# Binding a helical face of a Bacteroidota acyltransferase

An arginine projects from the middle of this site, with an aromatic patch on one side and polar loops on the other. The target is a Bacteroidota acyltransferase, possibly a single domain of it, and the binder is a helical miniprotein of 75 residues.

Target sequence: MKRLLQIFSSSQLIRPVSKLILYTIGFLERIWSNIKYRALVHECSNSICHFTTEIKYGENIKVGKDTRIGKNCTLGGKGGITIGRNVVLSKFVTIETAGLDLAEGPPYNHHIAKPIFIEDGVWIGTNSSVLSGITIGKNSIIGAGVVVTKDIPANSIIVGLGNRNLK

Starting binder: DVSDEIDEILENNVEKAYKIAKEKGLSVFEQEIYVSIHQFVTILEILAIIAKESGDEEAHEALVEAHEELYNKYL

Computed backbone of the complex, before any changes:
Amino acid sequence: MKRLLQIFSSSQLIRPVSKLILYTIGFLERIWSNIKYRALVHECSNSICHFTTEIKYGENIKVGKDTRIGKNCTLGGKGGITIGRNVVLSKFVTIETAGLDLAEGPPYNHHIAKPIFIEDGVWIGTNSSVLSGITIGKNSIIGAGVVVTKDIPANSIIVGLGNRNLK
Amino acid sequence: DVSDEIDEILENNVEKAYKIAKEKGLSVFEQEIYVSIHQFVTILEILAIIAKESGDEEAHEALVEAHEELYNKYL
């Protein structure tokens, strides 16, 4: 009893035990990420998604093999989301198929959902958003903090400057 | 010393596991499974060290045996 209490009270064990706890939490989060993702996204192949990512209408989402969906993303799949193979979504990426129907004018209380396509090999940087109805062509790179408002041709590199306002 | 041993085991442990999984040619999903098993085996190793330091020889022996069995079967 005294020897065990001495070990637990030792400052030499506080840091390693804390590291073990953090390591164990990381292991459990990995397991949970996989369970949640497989339960919500019916066509996820051999892709992975972090458990912090919000998935809406997962039955309308298709993800190709070897794709990685990072932390704290949002997948709003009402209108259909198709993500290809070898795609990377960094942290805080929003893929939202829902939007307002502007054709009726104010008050804006009607919503419309349009499909989003993210083709093979696309990389989307941290804090970027893809709006309703957009297609991002294969092997394109979307920089951090970009709001994609128009279709992107294959093999493009998009940064905040040059992502033009639709007005 | 026990603290140093545990620190050494945990240093870049997940990165090392991913490297081995990639060298085996595993897909992204298979890498996640491999790394998960590697982490569990690592947890057993560290628990065995703590059990030995705490004087619980029965727990130490059981944990060493479990670690070796799972390591040899899956890693």
């Amino acid at each position: 009893m005294k020897r065990l209490l001495q070990i637990f009270s030792s400052s030499q064990l506080i840091r390693p035990v804390s590291k073990l706890i953090l390591y164990t939490i990381g292991f459990l989060e990995r397991i949970w990420s996989n369970i949640k993702y497989r339960a919500l996204v019916h066509e996820c192949s051999n892709s992975i998604c972090h458990f912090t990512t919000e998935i809406k209408y997962g039955e309308n989402i298709k993800v190709g093999k070897d794709t990685r969906i990072g932390k704290n993303c949002t997948l709003g799949g009402k209108g259909g989301i198709t993500i290809g193979r070898n795609v990377v979504l960094s942290k805080f990426v929003t893929i939202e198929t829902a939007g307002l129907d502007l054709a009726e004018g104010p008050p804006y209380n009607h919503h419309i959902a349009k499909p989003i396509f993210i083709e093979d090999g696309v990389w989307i940087g941290t804090n970027s958003s893809v709006l309703s109805g957009i297609t991002i062509g294969k092997n394109s790179i979307i920089g951090a903090g970009v709001v994609v408002t128009k279709d992107i041709p294959a093999n493009s590199i998009i940064v905040g400057l040059g992502n033009r306002n639709l007005k | 010393d026990v603290s140093d041993e545990i620190d050494e085991i945990l240093e870049n442990n997940v990165e090392k596991a991913y490297k081995i999984a990639k060298e085996k040619g595993l897909s992204v999903f298979e890498q996640e499974i491999y790394v998960s098993i590697h982490q569990f085996v690592t947890i057993l190793e560290i628990l065995a060290i703590i059990a030995k330091e705490s004087g619980d020889e029965e727990a130490h022996e059981a944990l060493v045996e479990a670690h070796e069995e799972l390591y040899n079967k899956y890693l």

All structures and binding effects here, however plausible, are computed rather than measured. Each variant is made from and compared with the baseline, the best design so far. Changes are always in the binder, and the residues they contact are the target's.

## The outer edges of the interface

Q: Phe29, packed against target Asn34, Arg38 and Asn46, changes to Tyr. Ser54, grazing Ile7, changes to Val. True or false: predicted binding stays about equal?

A: False; it improves, and this variant becomes the baseline. Tyr29 packs against target Arg38 and Asn46, while Val54 grazes Leu13. These contacts do not explain the gain.

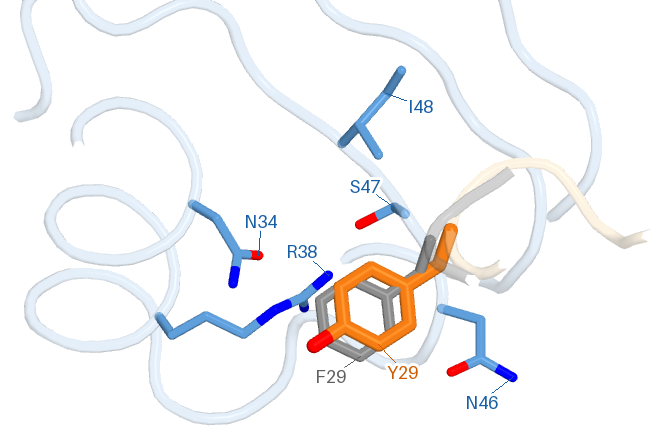
Phe29 to Tyr near target Asn34, Arg38 and Asn46, with the old side chain gray, the new one orange and target residues blue. Each close-up shows one of several predicted models, with close polar atoms joined by dashes; the text counts only contacts that most of the models share.

Q: Ser3, resting on target Pro16, changes to Glu, and Glu45, with no steady contact, to Lys. Is the modelled association less stable?

A: No, it is about the same, so the baseline stays. Glu3 forms salt bridges with target Arg15 and Lys19, while Lys45 makes no steady contact. Water may compete with these bridges, limiting their value.

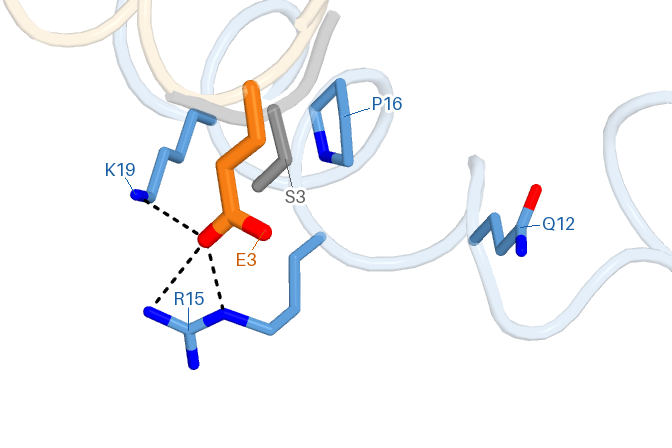
Ser3 to Glu beside target Arg15, Pro16 and Lys19.

Q: Ser3, on target Pro16, again changes to Glu, along with Leu10 to Arg, Asn12 to Gly and Glu32 to Asp. Leu10 packs against Lys19 and Tyr23, Asn12 has no steady contact, and Glu32 pairs with Arg30 and touches Ile48. Is predicted binding better or worse?

A: Better, and all four carry forward. Glu3 makes its salt bridges, Arg10 touches target Tyr23 but nears the like-charged Lys19, and Gly12 stays out of contact. Asp32 packs against Arg30 and Ile48 and hydrogen-bonds to Asn34. Its shorter side chain may allow a closer fit, though no change is isolated.

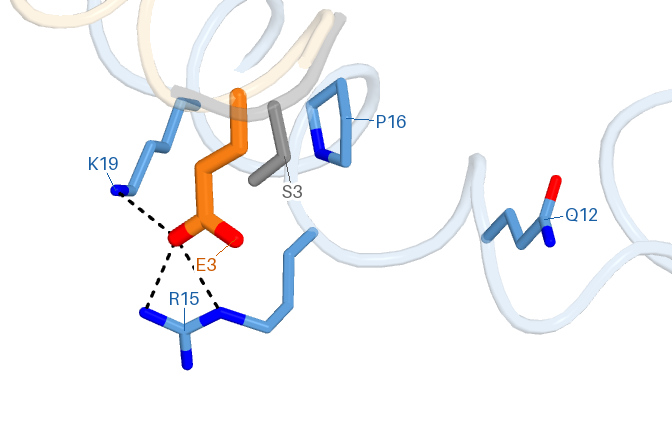
Ser3 to Glu near target Gln12, Arg15, Pro16 and Lys19.

## Around target Tyr23 and Arg30

Q: Tyr29, against target Asn34, Arg38 and Asn46, reverts to Phe. Asp32, touching Arg30, Asn34 and Ile48, reverts to Glu. True or false: predicted binding is about equal?

A: False; it is worse, and the variant is dropped. Phe29 keeps the same partners. Glu32 forms a salt bridge with target Arg30 but lacks the Asn34 hydrogen bond, and packing on Leu13, Leu20 and Phe27 thins. The longer acid may fit less well.

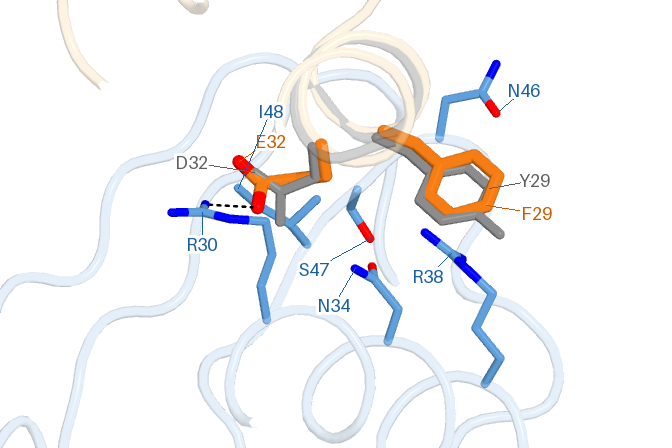
Tyr29 to Phe and Asp32 to Glu near target Arg30, Asn34 and Arg38.

Q: Asn13, hydrogen-bonded to target Tyr23, changes to Ala, and Ile46, against Leu20, to Met. Is the modelled association less stable?

A: No, it is more stable, and this becomes the baseline. Ala13 only brushes target Tyr23, but Met46 reaches both Leu20 and Tyr23, and binder Val14 also meets the ring. Broader nonpolar packing plausibly outweighs the lost hydrogen bond.

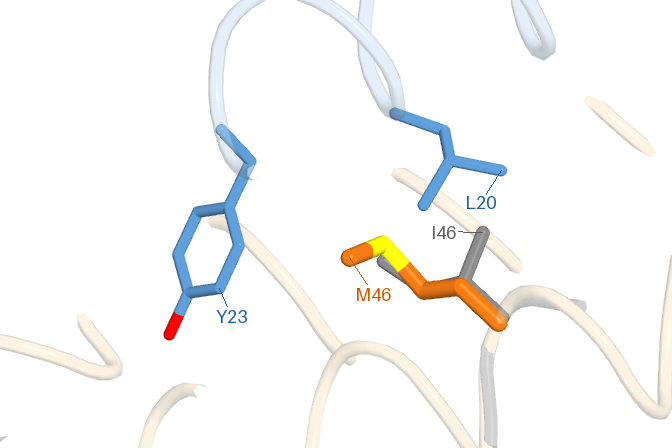
Ile46 to Met beside target Leu20 and Tyr23.

Q: Suppose you could order Ala13 to Ser with Asp56 to Gln. Ala13 brushes target Tyr23, and Asp56 has no steady contact. Is predicted binding better or worse?

A: Neither; it is about the same, and the baseline stays. Ser13 restores a hydrogen bond to target Tyr23, while Gln56 remains out of contact. That bond appears to add little.

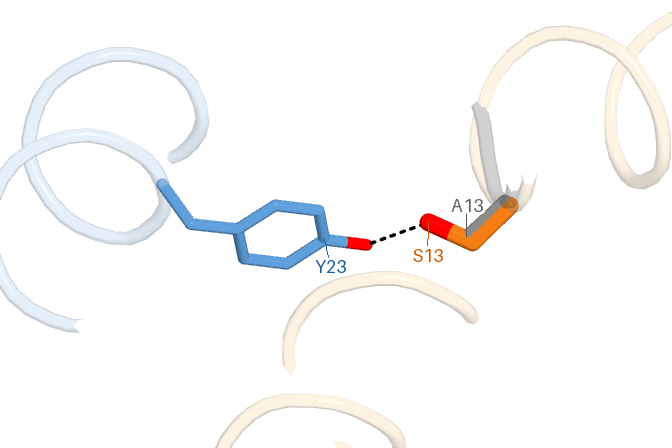
Ala13 to Ser beside target Tyr23.

Q: Gln39 packs against target Tyr23 and Phe27 and hydrogen-bonds to Arg30. It changes to Tyr, and the noncontacting Asp56 to Thr. True or false: predicted binding is about equal?

A: False; it is far worse, and both are discarded. Tyr39 touches target Tyr23, Gly26, Phe27 and Arg30 but loses the hydrogen bond. Thr56 makes no steady contact, so the likelier cause is a ring replacing a well-fitted amide.

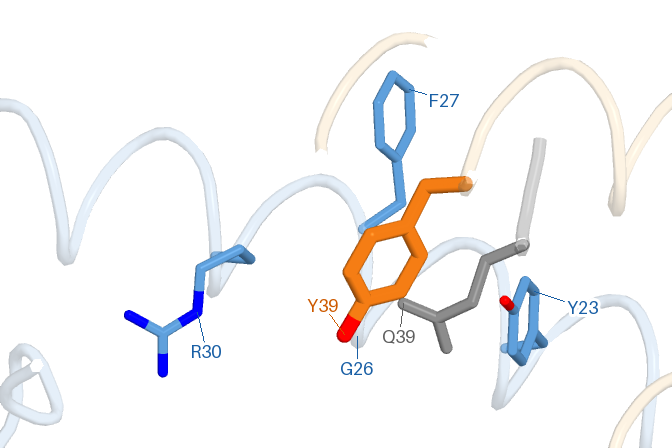
Gln39 to Tyr among target Tyr23, Gly26, Phe27 and Arg30.

Q: Glu3, paired with target Arg15 and Lys19, changes to Tyr, and Ile6, on Pro16, to Ala. Tyr18, hydrogen-bonded to Arg30, changes to Leu, and Tyr29, against Asn34, Arg38, Asn46 and Ile48, to Trp. Is the modelled association less stable?

A: Yes, much less, so the baseline stays. Tyr3 trades salt bridges for packing on target Gln12, Leu13 and Pro16. Ala6 and Leu18 lose contact, while Trp29 hydrogen-bonds to Asn34 but leaves Ile48. Several losses probably add up.

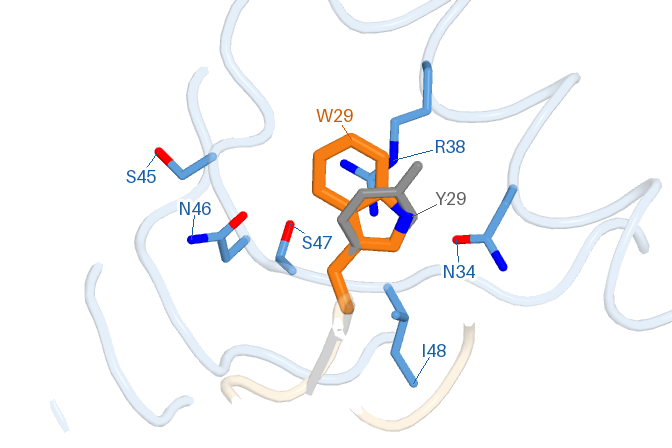
Tyr29 to Trp near target Asn34, Arg38, Asn46 and Ile48.

Q: Val35, packed against target Arg30, changes to Ala, and the noncontacting Gly55 to Asp. Is predicted binding better or worse?

A: Worse, and the variant is dropped. Ala35 barely reaches target Arg30, Asp55 grazes Arg3, and binder Asp32 loses the salt bridge it makes to Arg30 in the current baseline. Valine may hold the arginine in position, though Asp55 could also contribute.

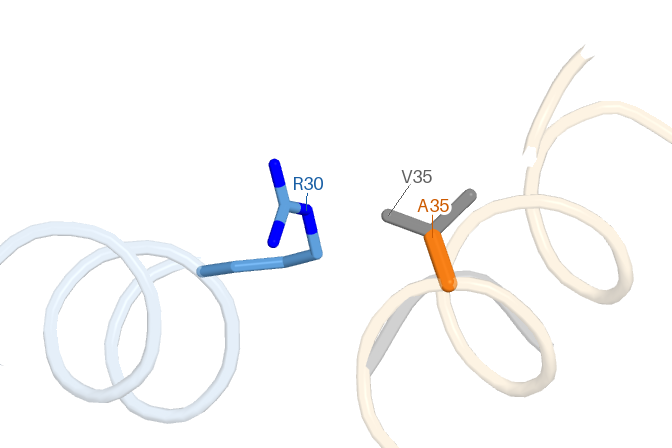
Val35 to Ala beside target Arg30.

Q: Gln31, hydrogen-bonded to target Arg68, changes to Asn. Gln39, touching Tyr23, Phe27 and Arg30, changes to Glu. True or false: predicted binding is about equal?

A: False; it is far worse, and neither is kept. No reliable binding arrangement emerges, so new contacts are unknown. Asn31 may fall short of target Arg68, or charge at position 39 may be costly beside the aromatic rings.

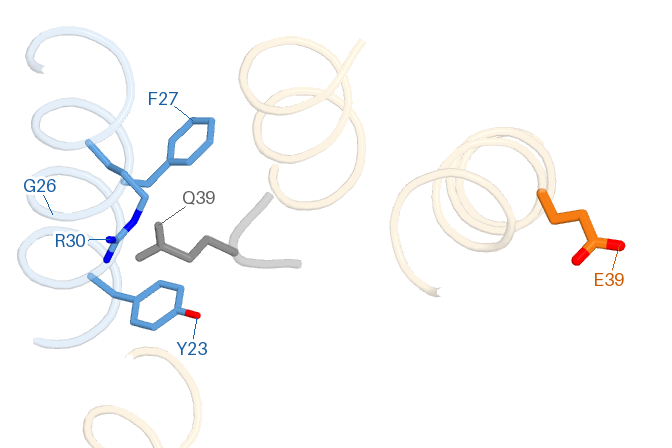
Gln39 to Glu, overlaid on the baseline pose, near target Tyr23, Phe27 and Arg30.

## The polar loops and aromatic patch

Q: Tyr29, against target Asn34, Arg38, Asn46 and Ile48, changes to Phe. Glu53, hydrogen-bonded to Gln12, changes to Ala. Is the modelled association less stable?

A: No, it is about the same, and the baseline stays. Phe29 keeps the same partners, and Ala53 grazes target Leu13. The tyrosine hydroxyl seems dispensable, which points to Glu32 as the cause of the earlier Phe29–Glu32 decline.

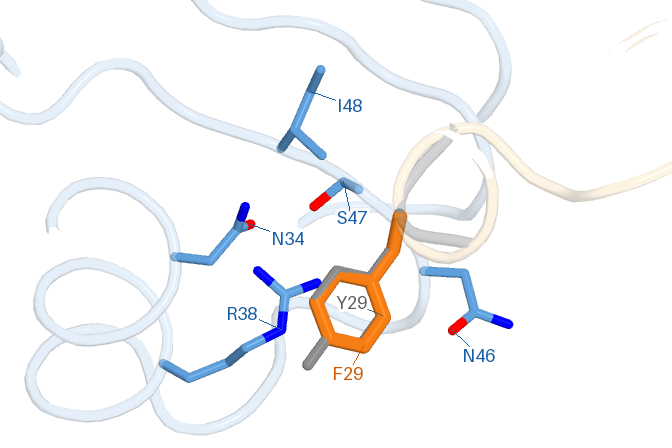
Tyr29 to Phe near target Asn34, Arg38, Asn46 and Ile48.

Q: Glu3, paired with target Arg15 and Lys19, reverts to Ser. Ile43, against Tyr23, Thr24 and Phe27, changes to Ala. Is predicted binding better or worse?

A: Far worse, so both are discarded. Ser3 touches target Pro16 and hydrogen-bonds to Lys19, while Ala43 retains only Tyr23. Since introducing Glu3 with Lys45 made little difference, lost packing at position 43 is the likelier cause.

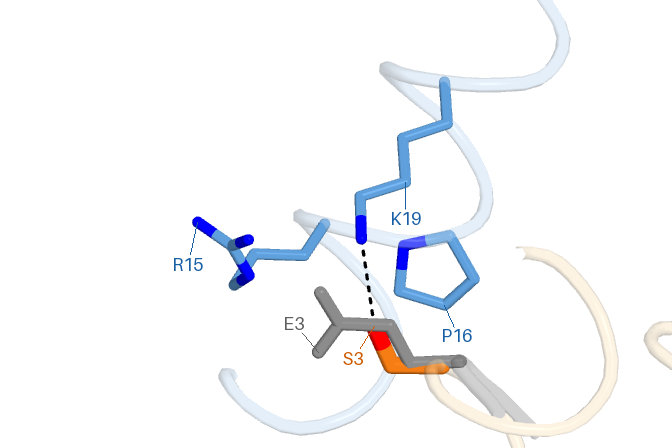
Glu3 to Ser beside target Arg15, Pro16 and Lys19.

Q: Tyr29, spanning target Asn34, Arg38, Asn46 and Ile48, changes to Leu. Asp32, bonded to Arg30 and Asn34, changes to Asn. True or false: predicted binding is about equal?

A: False; it is worse, and the baseline stays. Leu29 gains a backbone hydrogen bond with target Asn46 but leaves Asn34 and Ile48. Asn32 keeps the Asn34 hydrogen bond but cannot form a salt bridge. Losing the ring, the charge or both may be responsible.

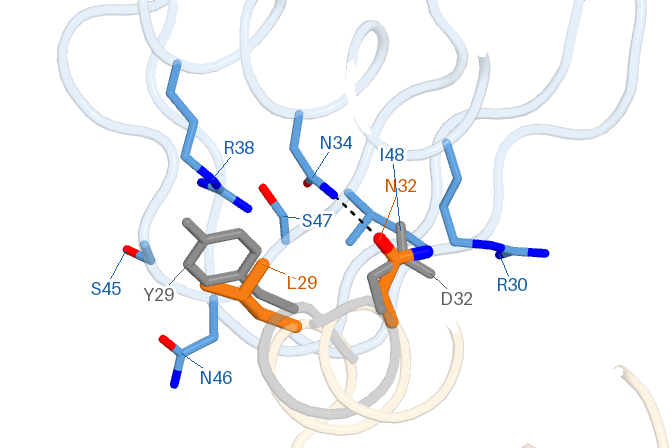
Tyr29 to Leu and Asp32 to Asn near target Arg30, Asn34 and Asn46.

Q: Tyr29, with those same partners, changes to Met. Gln39, touching target Tyr23, Phe27 and Arg30, changes to Leu. Is the modelled association less stable?

A: Yes, much less; the variant has no dependable placement and is dropped. Leucine cannot hydrogen-bond to target Arg30. Every replacement of Gln39 accompanies a large decline, suggesting its amide matters, though each comes with another change.

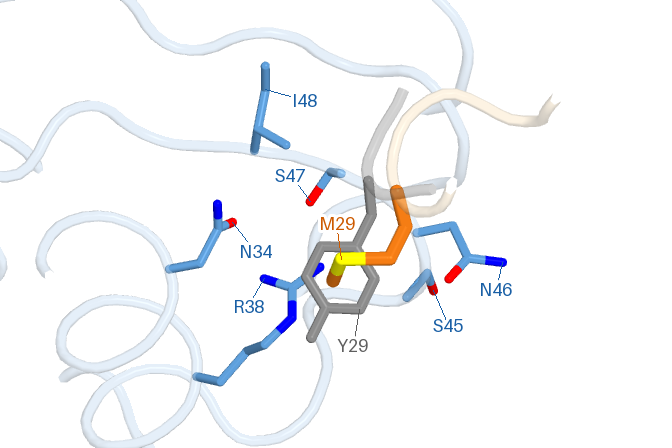
Tyr29 to Met, overlaid on the baseline pose, near target Asn34, Arg38 and Asn46.

Q: Ser27, against target Asn46, changes to Tyr. Val28, which packs against Ser47, Ile48, Asp66 and Arg68 and makes a backbone hydrogen bond to Asp66, changes to Ser. Is predicted binding better or worse?

A: Far worse, with no trustworthy pose, so the baseline stays. Ser28 may underfill the space between the target's loops, or Tyr27 may crowd its edge.

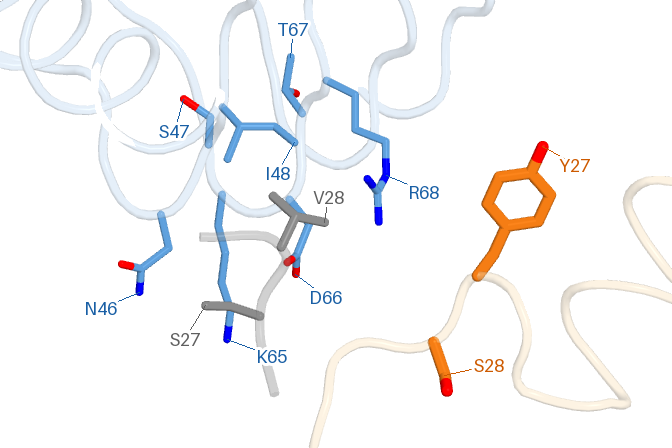
Ser27 to Tyr and Val28 to Ser, overlaid on the baseline pose, near target Asn46, Ile48, Asp66 and Arg68.

Q: Tyr29, against target Asn34, Arg38, Asn46 and Ile48, changes to Lys. Asp32, bonded to Arg30 and Asn34, changes to Glu. True or false: predicted binding is about equal?

A: False; it is worse, and neither is kept. Lys29 brings positive charge close to target Arg38, and Glu32 keeps the Arg30 salt bridge but loses Asn34. Repulsion and poorer fit may both contribute.

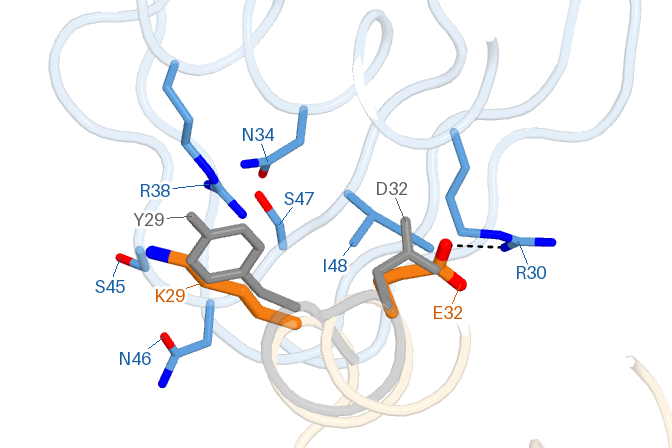
Tyr29 to Lys and Asp32 to Glu near target Arg30, Asn34 and Arg38.

## The whole interface

The best design is the baseline established by Asn13 to Ala and Ile46 to Met. It also carries Glu3, Arg10, Gly12, Tyr29, Asp32 and Val54. Its modelled interface is confident, and its predicted binding is far better than the starting binder's.

Final binder: DVEDEIDEIREGAVEKAYKIAKEKGLSVYEQDIYVSIHQFVTILEMLAIIAKEVGDEEAHEALVEAHEELYNKYL

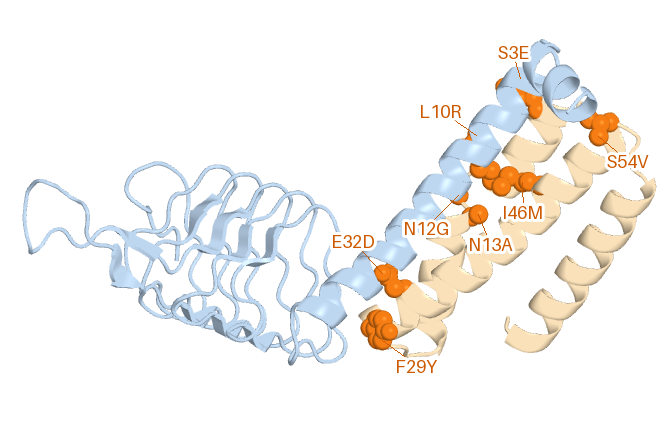
The final complex, with the target pale blue, the binder pale orange and side chains that differ from the start as orange spheres.

Because the changes come in groups, preferences at single positions are inferences. The predictions favor surrounding target Arg30 with binder Gln39 and Tyr18 for hydrogen bonds, Val35 for packing, and a short acid, Asp32, that also bonds to Asn34. They favor substantial nonpolar side chains, binder Ile43 and Met46, over target Leu20, Tyr23, Thr24 and Phe27. At the target's loops, they favor a small binder residue at 27, valine at 28, and Tyr or Phe at 29. Polar bonds from binder positions 3, 13 and 53 appear to matter less.

The predictions argue against replacing binder Gln39, shrinking Val28, Val35 or Ile43, lengthening or neutralizing Asp32, and placing positive charge beside target Arg38.